In silico mutation series for a 64-residue minibinder against an actinomycetotal sugar phosphate isomerase/epimerase

The target was a sugar phosphate isomerase/epimerase from Actinomycetota, and the sequence used may represent one domain of it. Enzymes of this family commonly adopt a TIM-barrel fold. All structures and all binding outcomes described here were computed with a model, not measured. Whether any of these designs binds in reality is unknown.

Target sequence: MFTITGFADEIAHDLDEQIDLLKKLNIKHVEFRSAWDVKVLDLSQEQLDTAKEKLDAAGIKLSAVGSDLGKIQITDPFDEHLERARHGVEVAKFFGAKYIRMFSFFIPEGEDADQYRDEVIKRTRAMVELAEAGGITLLHENEKGIYGDTPERVKDLITTIDSPNYRSIYDAANYVQTGYKPFDEAWPIVKDYVDYVHVKDATVPTEDEPLGIITPAGQGDGQYPELIAELNKSGYNGFVSIEPHLGDFDEFGGLCGPDLWTSAYDALKKLLDDVNAQYN

Starting minibinder sequence: MKTQAEYKDIFREGMRAFREDRKRQGLPPSQSEMALLRWLKENYPEFRDELSLGDLIQLRAMFS

Predicted structure:
Amino acid sequence: MFTITGFADEIAHDLDEQIDLLKKLNIKHVEFRSAWDVKVLDLSQEQLDTAKEKLDAAGIKLSAVGSDLGKIQITDPFDEHLERARHGVEVAKFFGAKYIRMFSFFIPEGEDADQYRDEVIKRTRAMVELAEAGGITLLHENEKGIYGDTPERVKDLITTIDSPNYRSIYDAANYVQTGYKPFDEAWPIVKDYVDYVHVKDATVPTEDEPLGIITPAGQGDGQYPELIAELNKSGYNGFVSIEPHLGDFDEFGGLCGPDLWTSAYDALKKLLDDVNAQYN
Amino acid sequence: MKTQAEYKDIFREGMRAFREDRKRQGLPPSQSEMALLRWLKENYPEFRDELSLGDLIQLRAMFS
């Protein structure tokens, strides 16, 4: 059984508007990244209290804290960011969330990612130790520009750290954008480490669109029919998180509004229904 | 000396200005990274000769 969640901050900046659409669609989880134009790890305690009250009143739980952990340059100082990771663990515990989304540091443009491997491992292990102590699982998301932008480096990170509290988010569109066929090439390498799936799609890069164009899931080159069929057949019972990226450029993945967010939800539902999957 | 942090506020403004400019022209939303890059370089002196596609990609990812 799949559990639907998503980045509701692409609906609107205001939390009440995010909750309103989640309730209308009968979605009972959120990947909480931002509210009131403030990142989740930058919210004041008063704002955290307000968010928890509103989410609890609506019967909406966090599937994950949508953190920006690991979204600094690998050459940046780490001490402050490690304290940010400590705060992230406390925020996850405050909301009763099992997961924190995180990343593996930006590599300086034009440089070989492999030269930074040992530093990436060292920093990631430090954050994983905090998560272990707090009973939280960090989810590494593959992303353009970071060390873990390829399935091989994602596997390298997870198998080297070797912790039950360090798992993978699978983002098919991000693999398309880095030159992979997500199901045919990336999935076989990383499938054993995946606890969580982000749902957005992209077309294959071209000279005119070097990152492709974002589409609703199933309408790009993300191989979503194959992926969803395999997840259903293998008994995947985790989250599928709607990440539309269908709106205008803005902070926090862009702002698409309720209509385009609903279109992304409908695209996911179609994929699930086509294989007779159970979901809630 | 040019860090992503130093460009963060200007880039945020630039993304929003690109969106508003398209609205003023009656154009649909755009998800083209190249269209955004060209527009920023044309409209923001801070980016004109300094912003590569790689820089834009990392700045975009910083906000998502």

The site consisted mostly of target loops. Its greasy part included Phe106, Leu211, Ile213, Ile214, Leu246 and Phe249. Around these lay acidic residues (Glu109, Glu143, Glu209, Asp248, Asp250, Glu251) and basic ones (Arg33, Lys71, Arg101, Lys144). In the starting model, helix 1 of the binder ran along target residues 248 to 251, helix 2 covered Leu211 and Phe249, and helix 4 reached Phe106, Glu109 and Lys144. Each candidate below carried its mutations on the current lead, meaning the best design up to that point.

The first candidate carried leucine in place of Phe47 and glutamate in place of Asp55. It was expected to be a much stronger binder than the start, and it became the current lead. Residue 47, in helix 3, had no steady target contact before or after. On helix 4, Asp55 had sat close to the target's Glu109, acid near acid; Glu55 kept the charge but packed against that residue. Elsewhere, the binder's Gln31 gained hydrogen bonds to Ile214 and its Glu33 gained one to Gln177, while Arg16 lost salt bridges to Asp37 and Asp250. The new polar contacts may have contributed, but the two mutations were not separated.

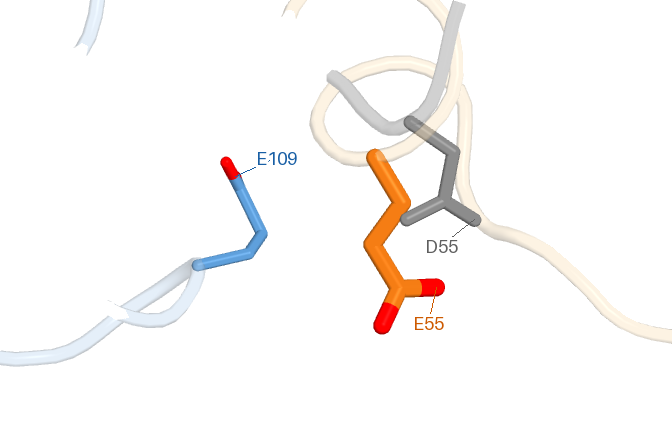
Close-up of glutamate in place of Asp55, with the old side chain in gray, the new one in orange and the target's Glu109 in blue. Each close-up shows one of several predicted models, with close polar atoms joined by dashes; the text goes by what most predictions agree on, which may be fewer bonds.

The next candidate combined methionine in place of Arg19, asparagine in place of Gln31 and tyrosine in place of Ser32. It was strongly disfavored by the calculation, and the lead was kept. Arg19 on helix 1 had packed on the target's Asp248 and formed a salt bridge with Asp250; Met19 made only slight contact there. Asn31 still bonded to the backbone of Ile214 but lost the backbone-to-backbone bond. Ser32 had hydrogen-bonded to Glu209, whereas Tyr32 lay on Ile213. An uncharged side chain cannot replace arginine's attraction to an acidic patch, which probably explains part of the loss.

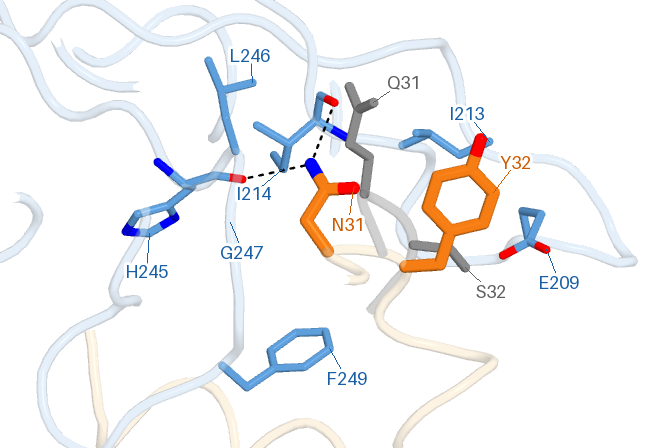
Close-up of asparagine in place of Gln31 and tyrosine in place of Ser32, with the target's Glu209, Ile213, Ile214, His245, Leu246, Gly247 and Phe249.

Another candidate had asparagine in place of Arg38, valine in place of Gln58 and tyrosine in place of Ala61. Predicted binding was weaker, and the lead stayed as it was. Arg38 on helix 2 had bonded to the backbone of Asp208; Asn38 touched nothing steadily. On helix 4, Gln58 had packed on the target's Phe106 while hydrogen-bonding to Gln73 and the backbone of Ile107. Val58 retained only the packing. Tyr61 kept the contacts of Ala61 and added Lys144. The nonpolar valine could not make glutamine's hydrogen bonds, a likely part of the cost.

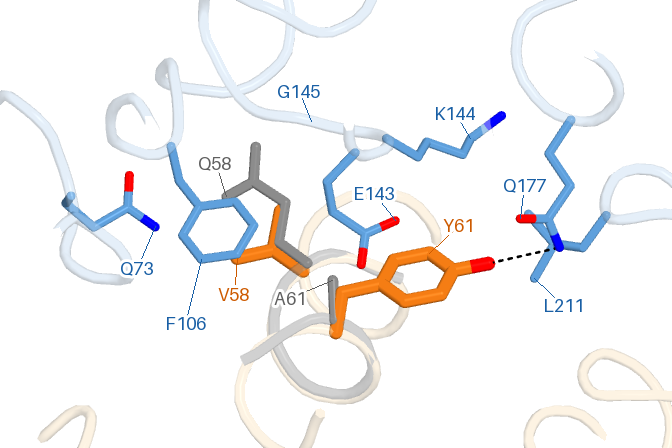
Close-up of tyrosine in place of Ala61 and valine in place of Gln58, with the target's Gln73, Phe106, Glu143, Lys144, Gly145, Gln177 and Leu211.

The following candidate brought arginine in place of Gln31, arginine in place of Gln58 and isoleucine in place of Ser64. Predicted affinity decreased sharply, so the lead did not change. Arg31 bonded to the backbone of Ile214 and packed on Leu246. Arg58 packed on Gln73 and Phe106 without the earlier hydrogen bonds. At the C-terminal end, the backbone of Ser64 had bonded to the target's Lys71 and Arg101; with Ile64 it bonded to Arg33 and Arg101, and the side chain lay on His245. The lost polar contacts of Gln58 may have mattered, but no single mutation can be blamed.

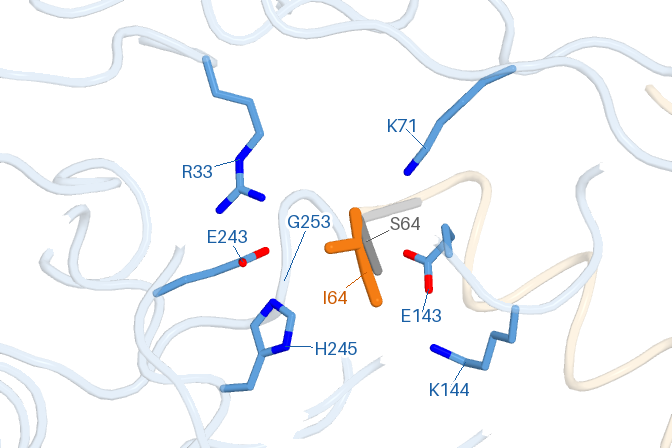
Close-up of isoleucine in place of Ser64, with the target's Arg33, Lys71, Glu143, Lys144, Glu243, His245 and Gly253.

Alanine in place of Arg19 and glutamate in place of Ser64 made up the next candidate. The calculation judged it a far weaker binder, and it was not carried forward. Ala19 still packed on the target's Asp248 but had no charge to pair with Asp250. Glu64 came close to Glu143 and Glu243, both also negative. Loss of one attraction and gain of a repulsion offer a plausible joint explanation. The binder's Gln31 and Glu33 also lost their bonds to Ile214 and Gln177.

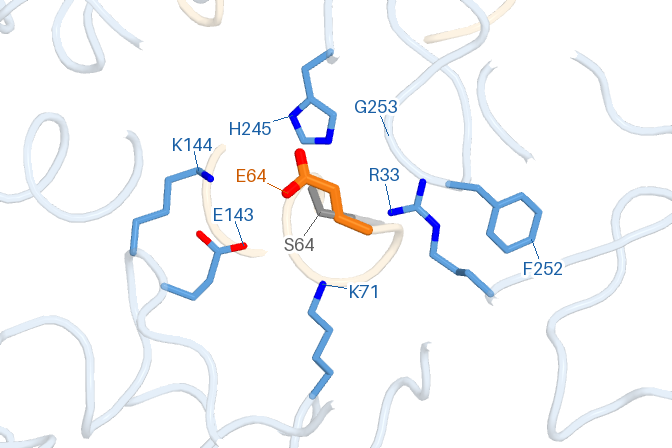
Close-up of glutamate in place of Ser64, with the target's Arg33, Lys71, Glu143, Lys144, His245, Phe252 and Gly253.

A further candidate paired asparagine in place of Arg38 with aspartate in place of Met62. Predicted binding was essentially unchanged, and the lead was retained. Asn38 again lacked the bond to the backbone of Asp208. On helix 4, both Met62 and Asp62 packed on the target's Phe106. That shared contact may help explain the tolerance, although offsetting effects cannot be excluded.

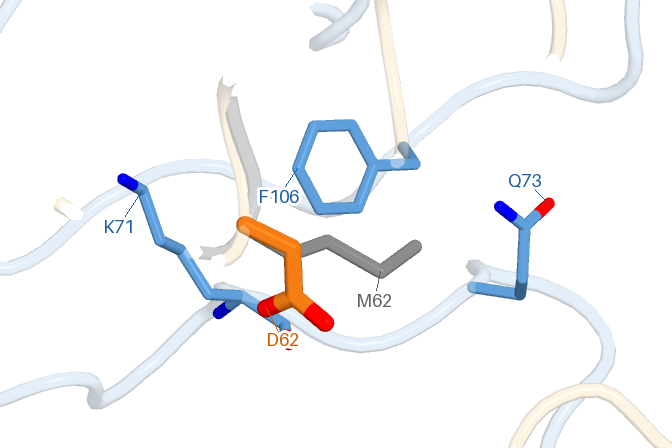
Close-up of aspartate in place of Met62, with the target's Lys71, Gln73 and Phe106.

Arginine in place of Lys23, arginine in place of Gln31 and leucine in place of Arg60 formed the next candidate. It was favored by the calculation, with a plain gain in predicted affinity, and became the current lead. On helix 1, Lys23 had made no steady contact, while Arg23 formed a salt bridge with the target's Asp248. Arg31 kept the backbone-to-backbone bond with Ile214 and packed on Ile214 and Leu246. Arg60 on helix 4 had packed on Phe249 and Gly253 and bonded to the backbones of Asp250 and Gly253; Leu60 made no steady contact. The new charge pair at Asp248 may have outweighed that loss, though the mutations were tested only together.

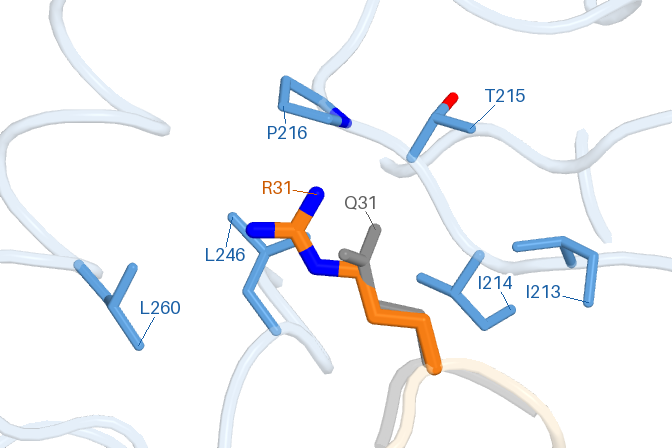
Close-up of arginine in place of Gln31, with the target's Ile213, Ile214, Thr215, Pro216, Leu246 and Leu260.

On this lead, a candidate was built with tryptophan in place of Arg12 and isoleucine in place of Arg31. It was expected to be a much weaker binder, and the lead stood. Arg12 on helix 1 had packed on the target's Glu251 and formed a salt bridge with it; Trp12 packed on Asp250 and Glu251 but carried no charge. Ile31 kept the backbone bond to Ile214 and touched Ile213 and Leu246. Tryptophan's inability to neutralize the acidic residues is a reasonable partial explanation.

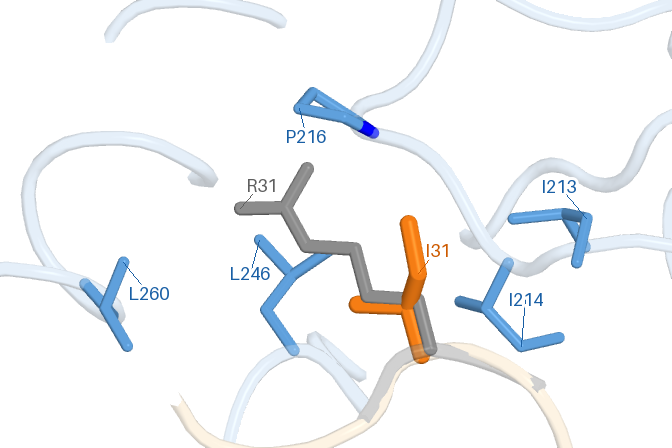
Close-up of isoleucine in place of Arg31, with the target's Ile213, Ile214, Pro216, Leu246 and Leu260.

Lysine in place of Arg19 was then tried with aspartate in place of Ser32. Predicted affinity fell by a large margin, and the candidate was set aside. Lys19 remained on the target's Asp248 and bonded to the backbone of Phe249, but the salt bridge to Asp250 was gone. Asp32 replaced a hydrogen bond to Glu209 with a clash of like charges, probably unfavorable. Met15 on helix 1 also lost its packing on Phe249 and Asp250.

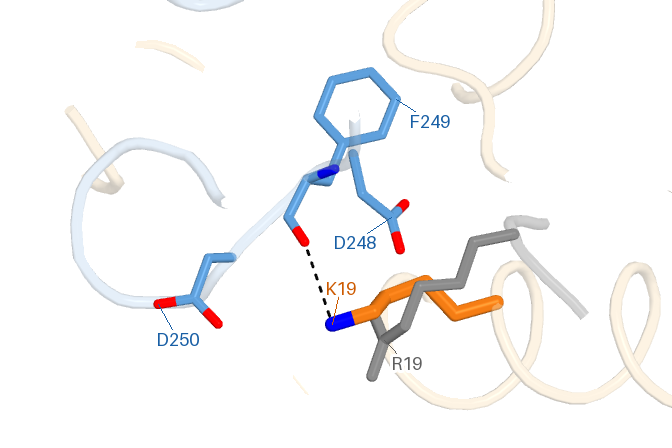
Close-up of lysine in place of Arg19, with the target's Asp248, Phe249 and Asp250.

The candidate with glycine in place of Ser30, arginine in place of Gln58 and proline in place of Ser64 came next. The calculation disfavored it heavily, leaving the lead in place. Residue 30 made only marginal contact either way. Arg58 gained a salt bridge with the target's Glu109 and kept its bond to the backbone of Ile107, but lost the one to Gln73. Pro64 kept backbone bonds to Lys71 and Arg101 and packed on His245 and Gly253, without serine's side-chain bond to Lys71. Proline's rigidity may have strained the chain end, but the contacts do not settle the cause.

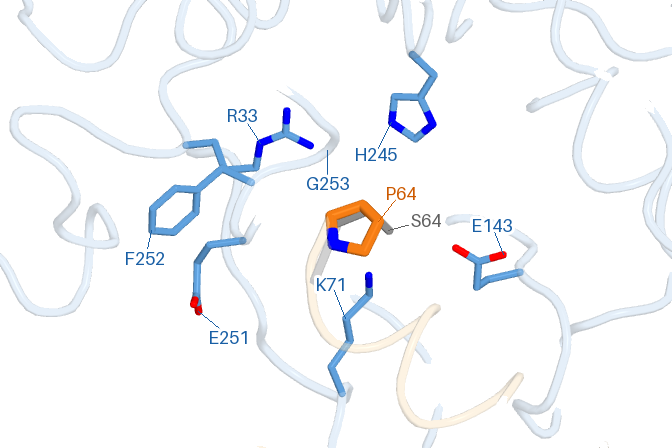
Close-up of proline in place of Ser64, with the target's Arg33, Lys71, Glu143, His245, Glu251, Phe252 and Gly253.

Two helix 2 mutations followed, alanine in place of Glu33 and histidine in place of Leu36. Predicted binding was far weaker, and the lead was unchanged. Glu33 had formed a salt bridge with the target's Lys144, bonded to Gln177 and packed on Leu211 and Phe249; Ala33 kept only the packing. His36 still lay on Phe249, as Leu36 had. Removing the negative charge opposite Lys144 was probably costly, while the share due to His36 is unknown.

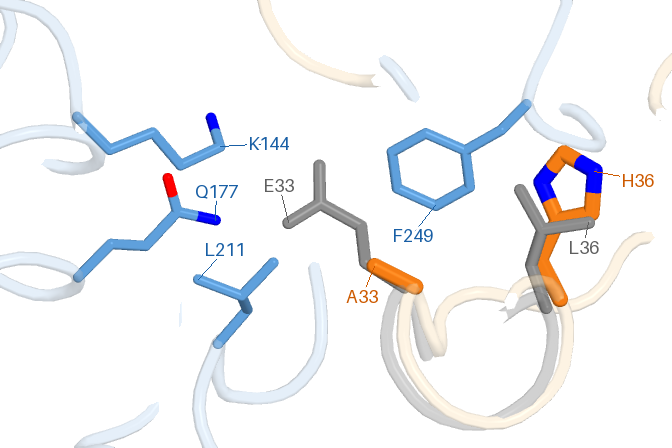
Close-up of alanine in place of Glu33 and histidine in place of Leu36, with the target's Lys144, Gln177, Leu211 and Phe249.

Glutamate in place of Arg12 and glutamine in place of Ser32 gave another candidate. It was predicted to bind much more weakly and was not adopted. Glu12 faced the target's Glu251 with the same charge where Arg12 had paired with it, a likely source of repulsion. Gln32 packed on Ile213 and lost serine's hydrogen bond to Glu209.

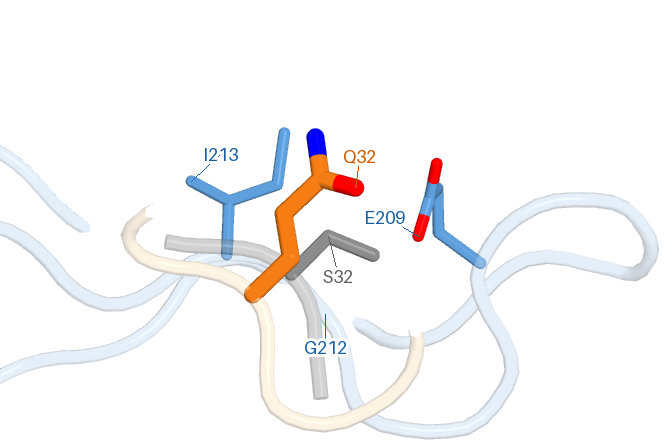
Close-up of glutamine in place of Ser32, with the target's Glu209, Gly212 and Ile213.

The candidate after that held histidine in place of Met15 and isoleucine in place of Leu36. The calculation placed it far below the lead, which was kept. His15 touched the target's Phe249 but no longer Asp250, and Ile36 still packed on Phe249. Phe18 on helix 1 lost its own contact with Phe249. A less greasy residue 15 may suit this aromatic surface poorly, but the direct contacts changed too little to explain so large a drop.

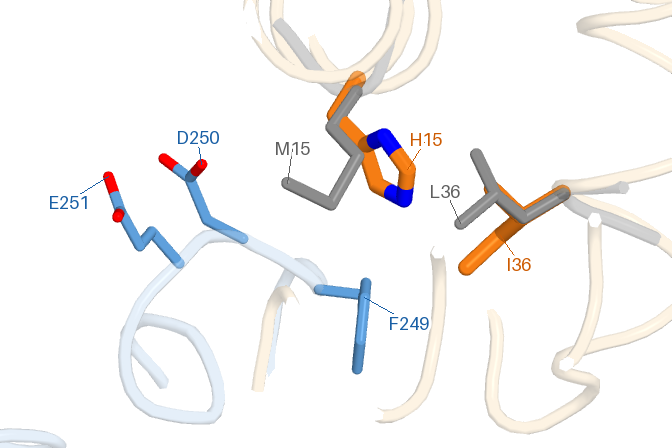
Close-up of histidine in place of Met15 and isoleucine in place of Leu36, with the target's Phe249, Asp250 and Glu251.

Isoleucine in place of Glu55 was combined with tryptophan in place of Ser64. Predicted affinity decreased greatly, and the lead again remained. Ile55 made only slight contact with the target's Glu109, on which Glu55 had packed. Trp64 kept backbone bonds to Arg33 and Arg101 and covered His245 and Gly253, but lost serine's hydrogen bond to Lys71. The bulk of tryptophan may have disturbed the neighboring loop, since Arg31 and Pro29 also lost contacts.

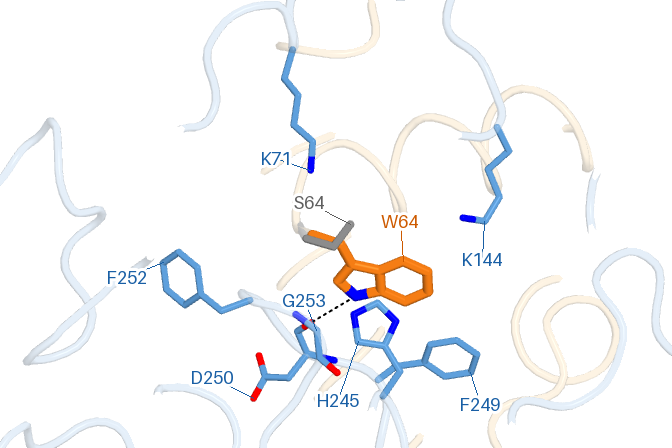
Close-up of tryptophan in place of Ser64, with the target's Lys71, Lys144, His245, Phe249, Asp250, Phe252 and Gly253.

The best design overall was therefore the one that introduced Arg23, Arg31 and Leu60 on top of Leu47 and Glu55. It was predicted to be a far stronger binder than the start.

Final minibinder sequence: MKTQAEYKDIFREGMRAFREDRRRQGLPPSRSEMALLRWLKENYPELRDELSLGELIQLLAMFS

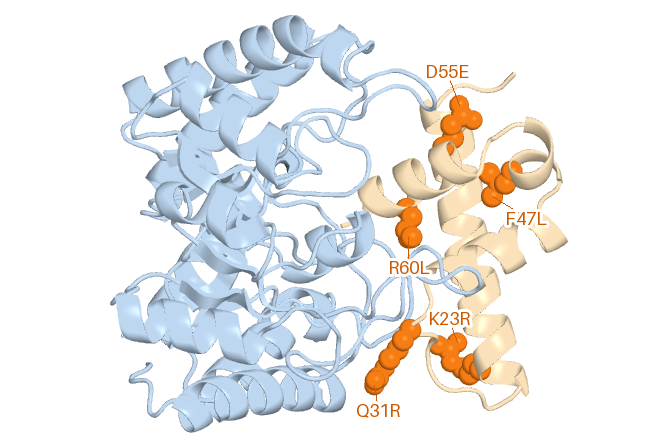
The whole final complex, with the target in pale blue, the binder in pale orange and the side chains that differ from the start as orange spheres.

Taken together, the predictions favor a binder that matches the target's charges around a greasy center. Along the acidic stretch from Asp248 to Glu251, helix 1 appears to need arginine at positions 12, 19 and 23. Every replacement of Arg12 or Arg19 lost a salt bridge and came with a large predicted loss, and even lysine at 19 did not restore the pair with Asp250. Opposite Lys144, an acidic residue at 33 is favored. Phe249 calls for greasy side chains from Met15, Phe18 and Leu36, although positions 15 and 36 were changed only in company and 18 was never varied. Small, polar Ser32 suits Glu209; tyrosine, aspartate and glutamine there all lost its hydrogen bond. Gln58 is best kept for its bond to Gln73, which valine and arginine both lost. At position 64, serine is preferred, since isoleucine, glutamate, proline and tryptophan all appeared in much weaker candidates. Arginine at 31 is acceptable beside Ile214 and Leu246, but it appeared in both a stronger and a weaker candidate, so its own value is uncertain. Positions 38 and 62 seem more forgiving. What the predictions advise against is acid facing Glu209 or Glu251, loss of arginine from the acidic stretch, and bulk at the chain end. Because every candidate carried more than one mutation, these preferences remain provisional.